A nanobody against a bacterial Arm DNA-binding domain

A phenylalanine on a short strand was the landmark of this site, an aromatic ring among aliphatic side chains and lysine-rich loops. It belonged to the target, a bacterial Arm DNA-binding domain-containing protein. Every structure and binding outcome described here was computed rather than measured.

Target sequence: MPKRTVPLTDIQVRNIKPQQKEIKLFDGGGLFLLVTPAGGKLWRLKYRFDGKDKKLSFGAYPEISLLAARQKRDEARA

Starting nanobody: QVQLVESGGGLVQAGDSLRLSCAASGRTSDIYTMAWFRQAPGKEREFVAAIRWRSGTTYYADSVRGRFTISKDNAKNTVNLRMNSLKSEDTAIYYCAANTVRYESDEIPEELFEYWGQGTQVTVSS

Predicted structure:
Amino acid sequence: MPKRTVPLTDIQVRNIKPQQKEIKLFDGGGLFLLVTPAGGKLWRLKYRFDGKDKKLSFGAYPEISLLAARQKRDEARA
Amino acid sequence: QVQLVESGGGLVQAGDSLRLSCAASGRTSDIYTMAWFRQAPGKEREFVAAIRWRSGTTYYADSVRGRFTISKDNAKNTVNLRMNSLKSEDTAIYYCAANTVRYESDEIPEELFEYWGQGTQVTVSS
Repeated sequence: MPKRTVPLTDIQVRNIKPQQKEIKLFDGGGLFLLVTPAGGKLWRLKYRFDGKDKKLSFGAYPEISLLAARQKRDEARA
Repeated sequence: QVQLVESGGGLVQAGDSLRLSCAASGRTSDIYTMAWFRQAPGKEREFVAAIRWRSGTTYYADSVRGRFTISKDNAKNTVNLRMNSLKSEDTAIYYCAANTVRYESDEIPEELFEYWGQGTQVTVSS
């Protein structure tokens, strides 16, 4: 990941529209929002464990807010 | 915090070339992508070309691939769009835009771009 990942804003998360293919928006620390073509906005955490890439799902926006997703990221990385 | 100024628009004939420039100032170190969008009369604004600021990776809309070239000048924080073989359907207001959010996509979603220039008119007569 780039050293200068600018954090997402609530407005950006709310306003991003679905595209023809999925898109990942990065908040930093491995947390990203997956925007599906069907319009789903899913929080995921990417990390490495035991030499392998792993992903956790934290649920969907707006049920899981940006702040809540960040808290889940911080807890999982601790 | 980022200001963008376009230049280089004008009236040209079909088949001509034209070069647009966009100068960025302010917190340019936060820029992740610089892009050109355009809006023709009666149509929605559409993506034209983009460049990742650090990697230099470029992206093009299918309608301009092979004819337009996006490039950057890091020393001047400037992005250029060289437009060759212009067609009447290239007539539009061209907007320079910048975003700071890191993302992965085959597409360049307009709504991620926080900073926009005022636009420069390109008119291609047949």

Numbering runs sequentially along each chain, without an antibody scheme. The nanobody bound in the model mainly through its third binding loop, CDR3, where Arg102 and Glu104 made backbone hydrogen bonds to target Phe26 and Lys24. Each mutant was built on the best design so far, called the baseline, and compared with it.

The Thr100→Leu mutant outperformed the starting design in predicted binding and became the baseline. Both side chains at this CDR3 position rested against target Val6, so the gain plausibly came from giving valine a larger, wholly nonpolar partner. Elsewhere, binder Glu104 settled against target Lys24 and binder Glu111 against target Asn15, while binder Asp106 lost its salt bridge to target Lys21.

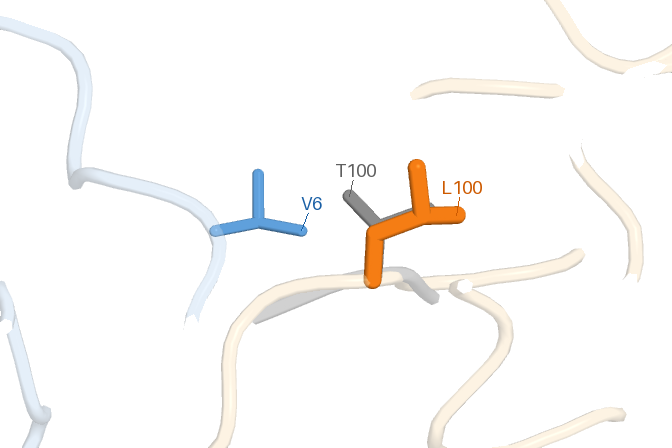
Thr100→Leu is shown beside target Val6, with the old side chain gray, the new one orange and the target blue. Here and below, any dashes link polar atoms that lie close in one sampled model; the text goes by what most predictions agree on, which may be fewer bonds.

Modelled binding by the Leu100→Ala mutant trailed that of the baseline. Alanine still touched target Val6, but its methyl group presumably buried less surface. New salt bridges from binder Asp30 and Asp106 to target Arg4 and Lys21 did not compensate.

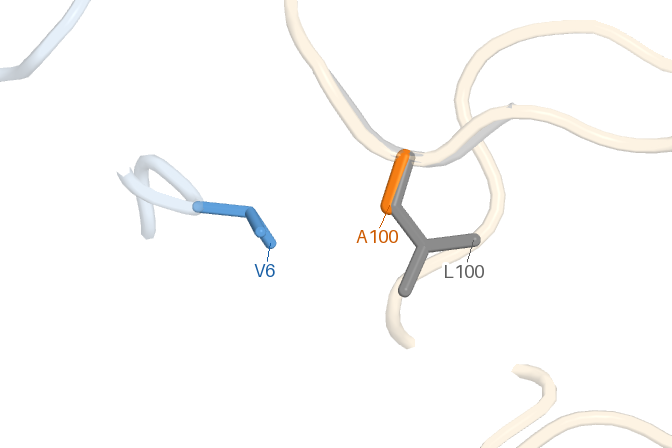
Leu100→Ala is shown beside target Val6.

Between the baseline and the Leu100→Ile mutant, the better predicted binder was the baseline. Isoleucine also met target Val6, but binder Arg27 came near the like-charged target Arg4, and binder Glu111 slipped off target Asn15 and Ile16. Isoleucine matches leucine in size but branches beside the backbone, as threonine does, which suggested that shape mattered here too.

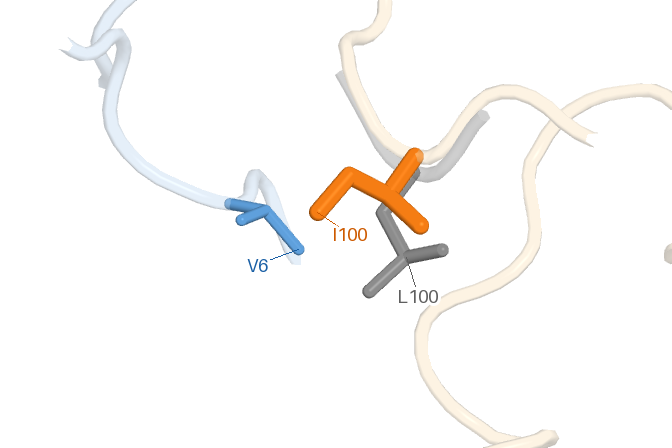
Leu100→Ile is shown beside target Val6.

The mutant combining Arg54→Glu and Glu114→Gln was predicted to bind about as strongly as the baseline, and was not kept. Position 54, in CDR2, had no consistent target contact with either charge. In CDR3, glutamine lay against target Gln12 where glutamate had hydrogen-bonded to it, and the backbone of binder Leu112 gained a hydrogen bond to that residue, perhaps an even trade.

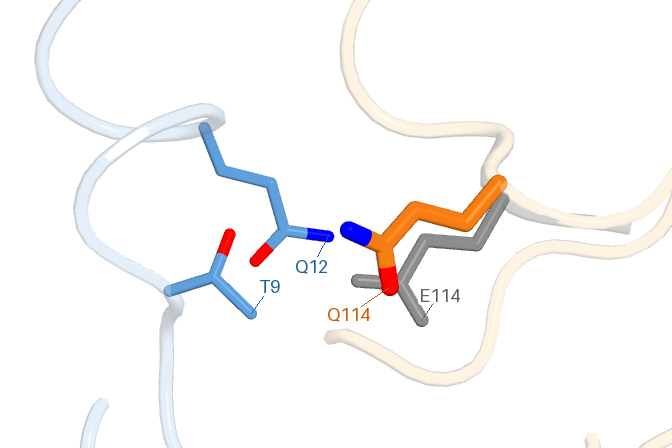
Glu114→Gln is shown with target Thr9 and Gln12.

Under Ser29→Asp, computed binding was preserved, and the baseline stood. Neither residue at this CDR1 position engaged the target steadily, so the added negative charge apparently found no partner.

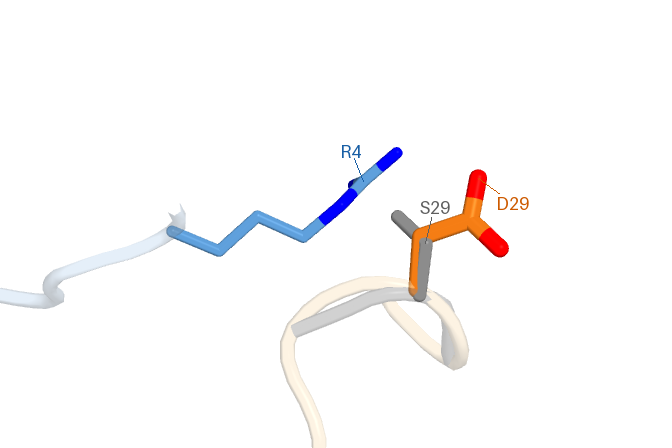
Ser29→Asp is shown with target Arg4.

The mutant carrying Arg102→Trp and Pro109→Thr underperformed the baseline by a wide margin in predicted binding. Tryptophan kept the backbone bond to target Phe26 and reached target Met1, Pro2 and Thr5. Threonine hydrogen-bonded to target Gln19 but gave up proline's contacts with target Ile16 and Ile23, and binder Tyr103 lifted from target Ile23 and Leu25. Losing the rigid proline may have loosened CDR3, though neither replacement was tested alone.

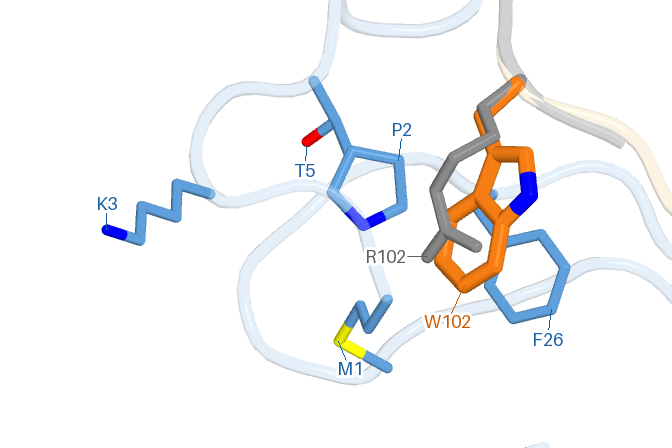
Arg102→Trp is shown with target Met1, Pro2, Lys3, Thr5 and Phe26.

With Asp30→Glu and Tyr103→Asp, modelled binding fell far behind that of the baseline. Asp30, in CDR1, had touched target Val6, and Tyr103 had covered target Ile23 and Leu25. The mutant could not be placed reliably on the target, so its contacts were unknown. One likely cost was putting a charge, which prefers water, against that nonpolar patch.

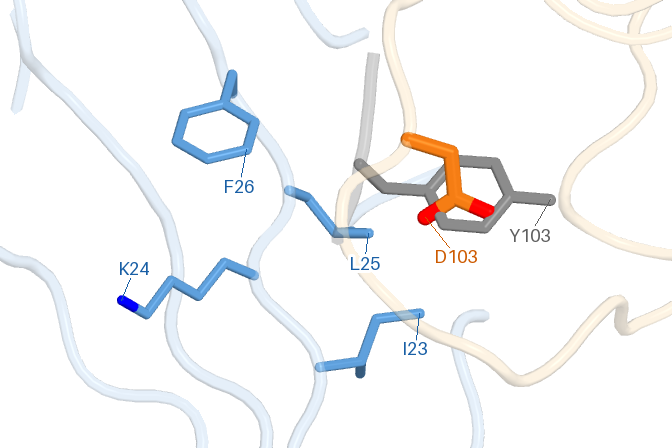
Tyr103→Asp is shown laid onto the earlier design's pose, with target Ile23, Lys24, Leu25 and Phe26.

Of the baseline and the mutant with Glu111→Lys and Glu114→Thr, neither was the better predicted binder, so the baseline stayed. Lysine lost glutamate's contact with target Ile16 and its hydrogen bond to the backbone of target Lys17, and brought a like charge near that residue. Threonine touched target Gln12 without the former hydrogen bond. The salt bridge from binder Asp106 to target Lys21 returned, but the contacts did not clearly explain why the losses cost so little.

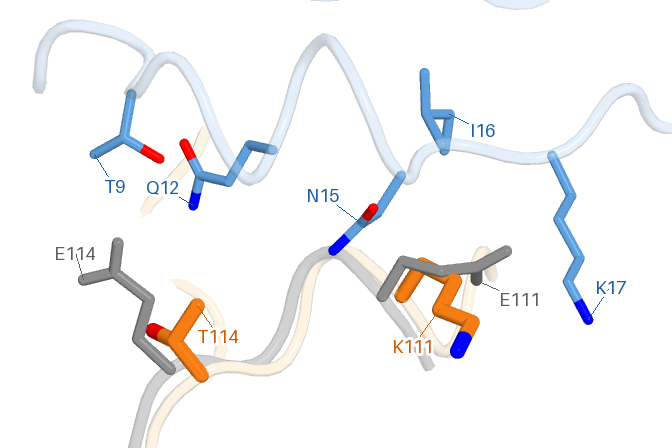
Glu111→Lys and Glu114→Thr are shown with target Thr9, Gln12, Asn15, Ile16 and Lys17.

The Asp30→Glu mutant was expected to bind about as strongly as the baseline, and was not adopted. The longer acid kept the contact with target Val6 and added a salt bridge to target Arg4, without evident benefit. Since this replacement was harmless alone, Tyr103→Asp was the probable cause of the large loss when the two were paired.

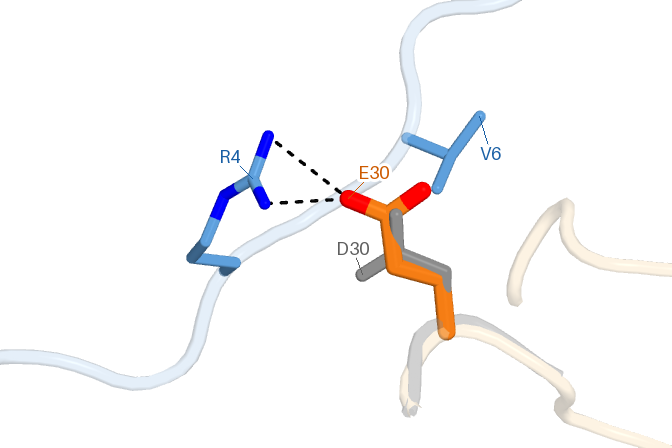
Asp30→Glu is shown with target Arg4 and Val6.

Under Val101→Leu and Glu111→Gln, predicted binding improved, and both replacements joined Leu100 in a new baseline. Leu101 kept valine's contact with target Leu8 and extended to target Gln12. Gln111 left target Asn15 but still lay against target Ile16 and Lys17 and hydrogen-bonded to the latter's backbone, a job that needs no charge. Binder Asp106 regained its bridge to target Lys21, while binder Leu100 and Tyr103 drew back from their nonpolar partners. Either replacement, or both, could have supplied the gain.

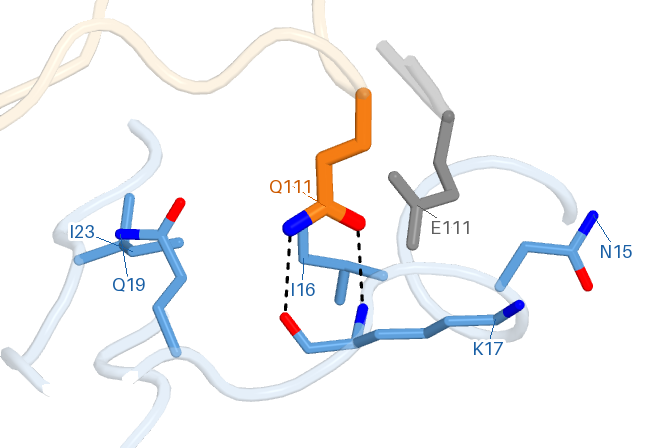
Glu111→Gln is shown with target Asn15, Ile16, Lys17, Gln19 and Ile23.

The Ser105→Asn mutant greatly underperformed this baseline in computed binding. Serine, in CDR3, had nestled against target Ile23, whereas asparagine lost that contact and hydrogen-bonded to the backbone of target Glu22. The larger amide probably did not fit where the loop ran close to the target.

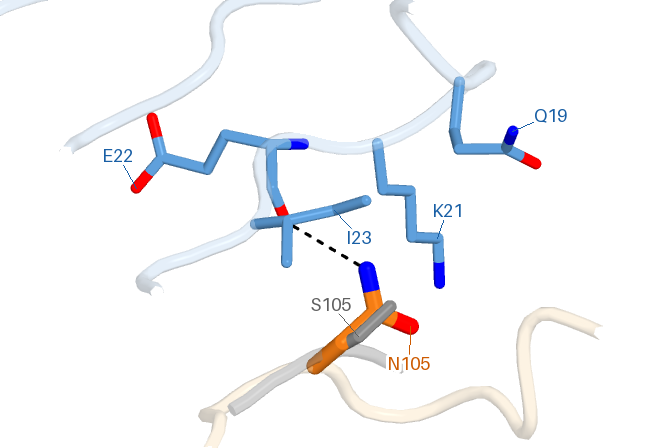
Ser105→Asn is shown with target Gln19, Lys21, Glu22 and Ile23.

Modelled binding by the mutant with Asp30→Ser and Tyr103→Asn resembled that of the baseline, which was retained. Serine lost the salt bridge to target Arg4 and only grazed target Val6. Tyr103 already had little hold on the target strand, and asparagine likewise just brushed it, while binder Leu101 shifted from target Gln12 to Leu25. The ring thus seemed dispensable here, and the earlier trouble with aspartate may have reflected its charge or the different baseline.

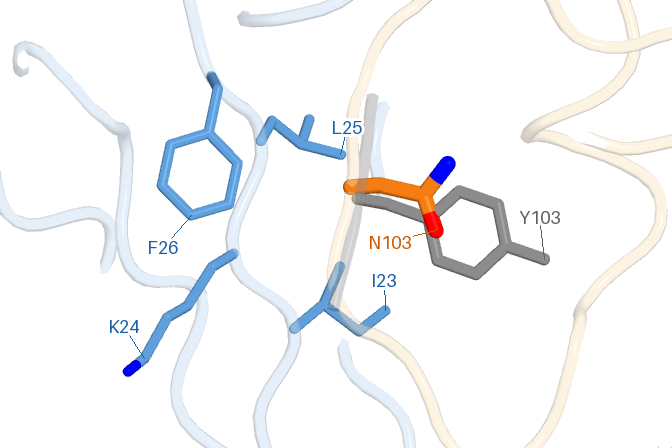
Tyr103→Asn is shown with target Ile23, Lys24, Leu25 and Phe26.

Between the baseline and the mutant with Arg54→Lys and Glu107→Leu, the predictions favored the baseline. Arg54 had sat near the like-charged target Arg4, while lysine made no lasting contact. In CDR3, Glu107 had skimmed target Gln20 and Lys21, and leucine leaned on target Gln19 instead. These contacts did not explain the loss, though removing an acid beside a lysine-rich loop may have contributed.

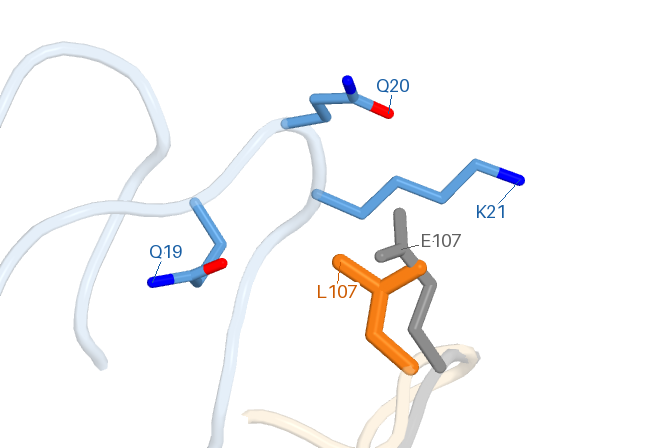
Glu107→Leu is shown with target Gln19, Gln20 and Lys21.

The mutant with Asp30→Asn and Ser105→Leu was predicted to bind far less strongly than the baseline. Asparagine stayed on target Val6 without the salt bridge to target Arg4, and leucine touched target Lys21 as well as Ile23. Because losing that bridge had been tolerated in the Ser30 mutant, bulk at position 105 was the likelier cause.

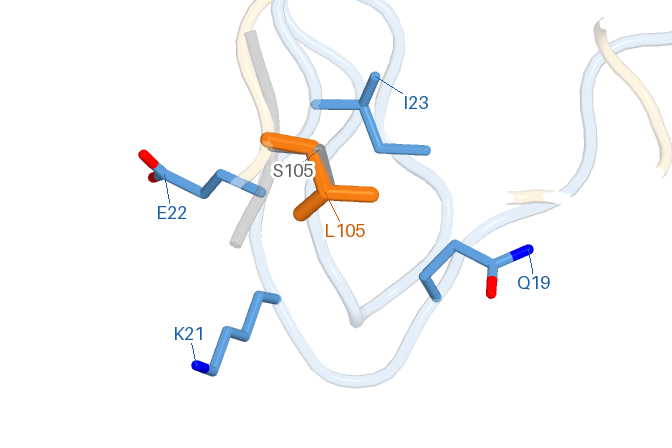
Ser105→Leu is shown with target Gln19, Lys21, Glu22 and Ile23.

Under Leu101→Trp and Arg102→His, computed binding was severely impaired. Tryptophan kept target Gln12 but left target Leu8 for Val6, and binder Glu114 lost its hydrogen bond to Gln12. Histidine retained arginine's backbone bond and packing with target Phe26. The bulky indole may have fitted poorly beside Leu8, but both mutants lacking Arg102 fared badly, so the cause remained unresolved.

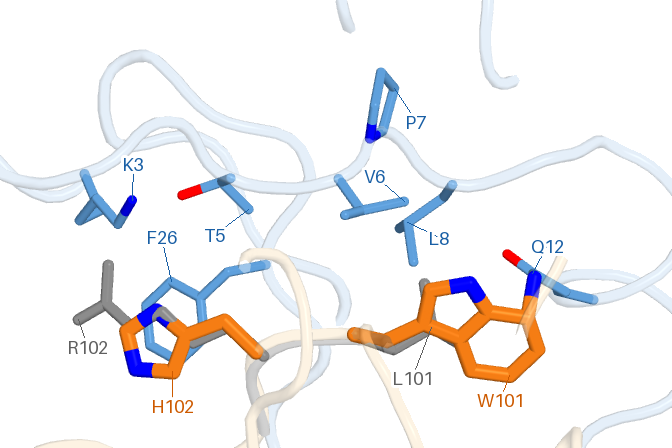
Leu101→Trp and Arg102→His are shown with target residues including Val6, Leu8, Gln12 and Phe26.

The mutant with Leu100→Phe and Ser105→Arg fell far short of the baseline in predicted binding. Phenylalanine rested on target Val6, which leucine now hardly reached, and arginine kept target Ile23 while adding packing and a hydrogen bond with target Gln19. The loss again suggested crowding at position 105, although phenylalanine could have shared the blame.

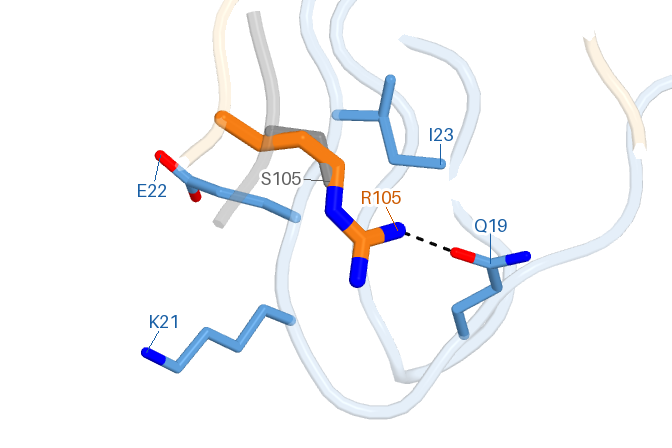
Ser105→Arg is shown with target Gln19, Lys21, Glu22 and Ile23.

The best design overall carried Thr100→Leu, Val101→Leu and Glu111→Gln. It was predicted to bind far better than the start, with a confidently modelled interface.

Final nanobody: QVQLVESGGGLVQAGDSLRLSCAASGRTSDIYTMAWFRQAPGKEREFVAAIRWRSGTTYYADSVRGRFTISKDNAKNTVNLRMNSLKSEDTAIYYCAANLLRYESDEIPEQLFEYWGQGTQVTVSS

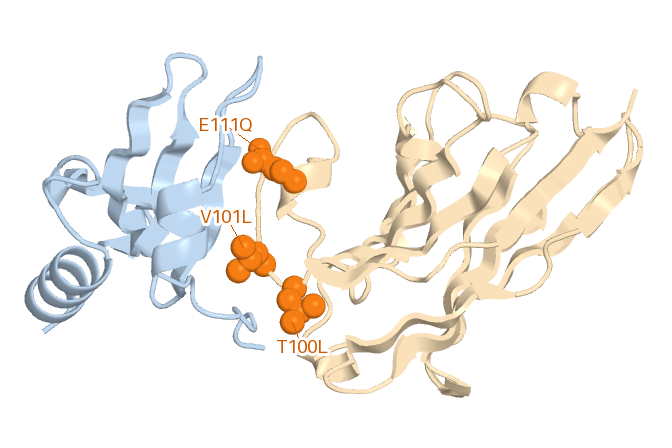
The final complex is shown with the target pale blue, the binder pale orange and the side chains that differ from the start as orange spheres.

The predictions favored a CDR3 paired with the target strand, with binder Arg102 against Phe26 and binder Glu104 salt-bridged to Lys24. They preferred leucine at binder position 100 to threonine, alanine or isoleucine. They also favored, as a pair, binder Leu101 on target Leu8 and binder Gln111 against target Ile16 and Lys17. Binder Leu112 covered target Leu25, and binder Asp30, Asp106 and Glu114 met target Arg4, Lys21 and Gln12, although positions 30 and 114 tolerated change.

The clearest predicted preference was for a small serine at binder position 105, beside target Ile23, since every mutant with a larger residue there did far worse. The predictions also argued against an acid at binder position 103 and, less certainly because the replacements came in pairs, against tryptophan at 101 or giving up Arg102, Glu107 or Pro109.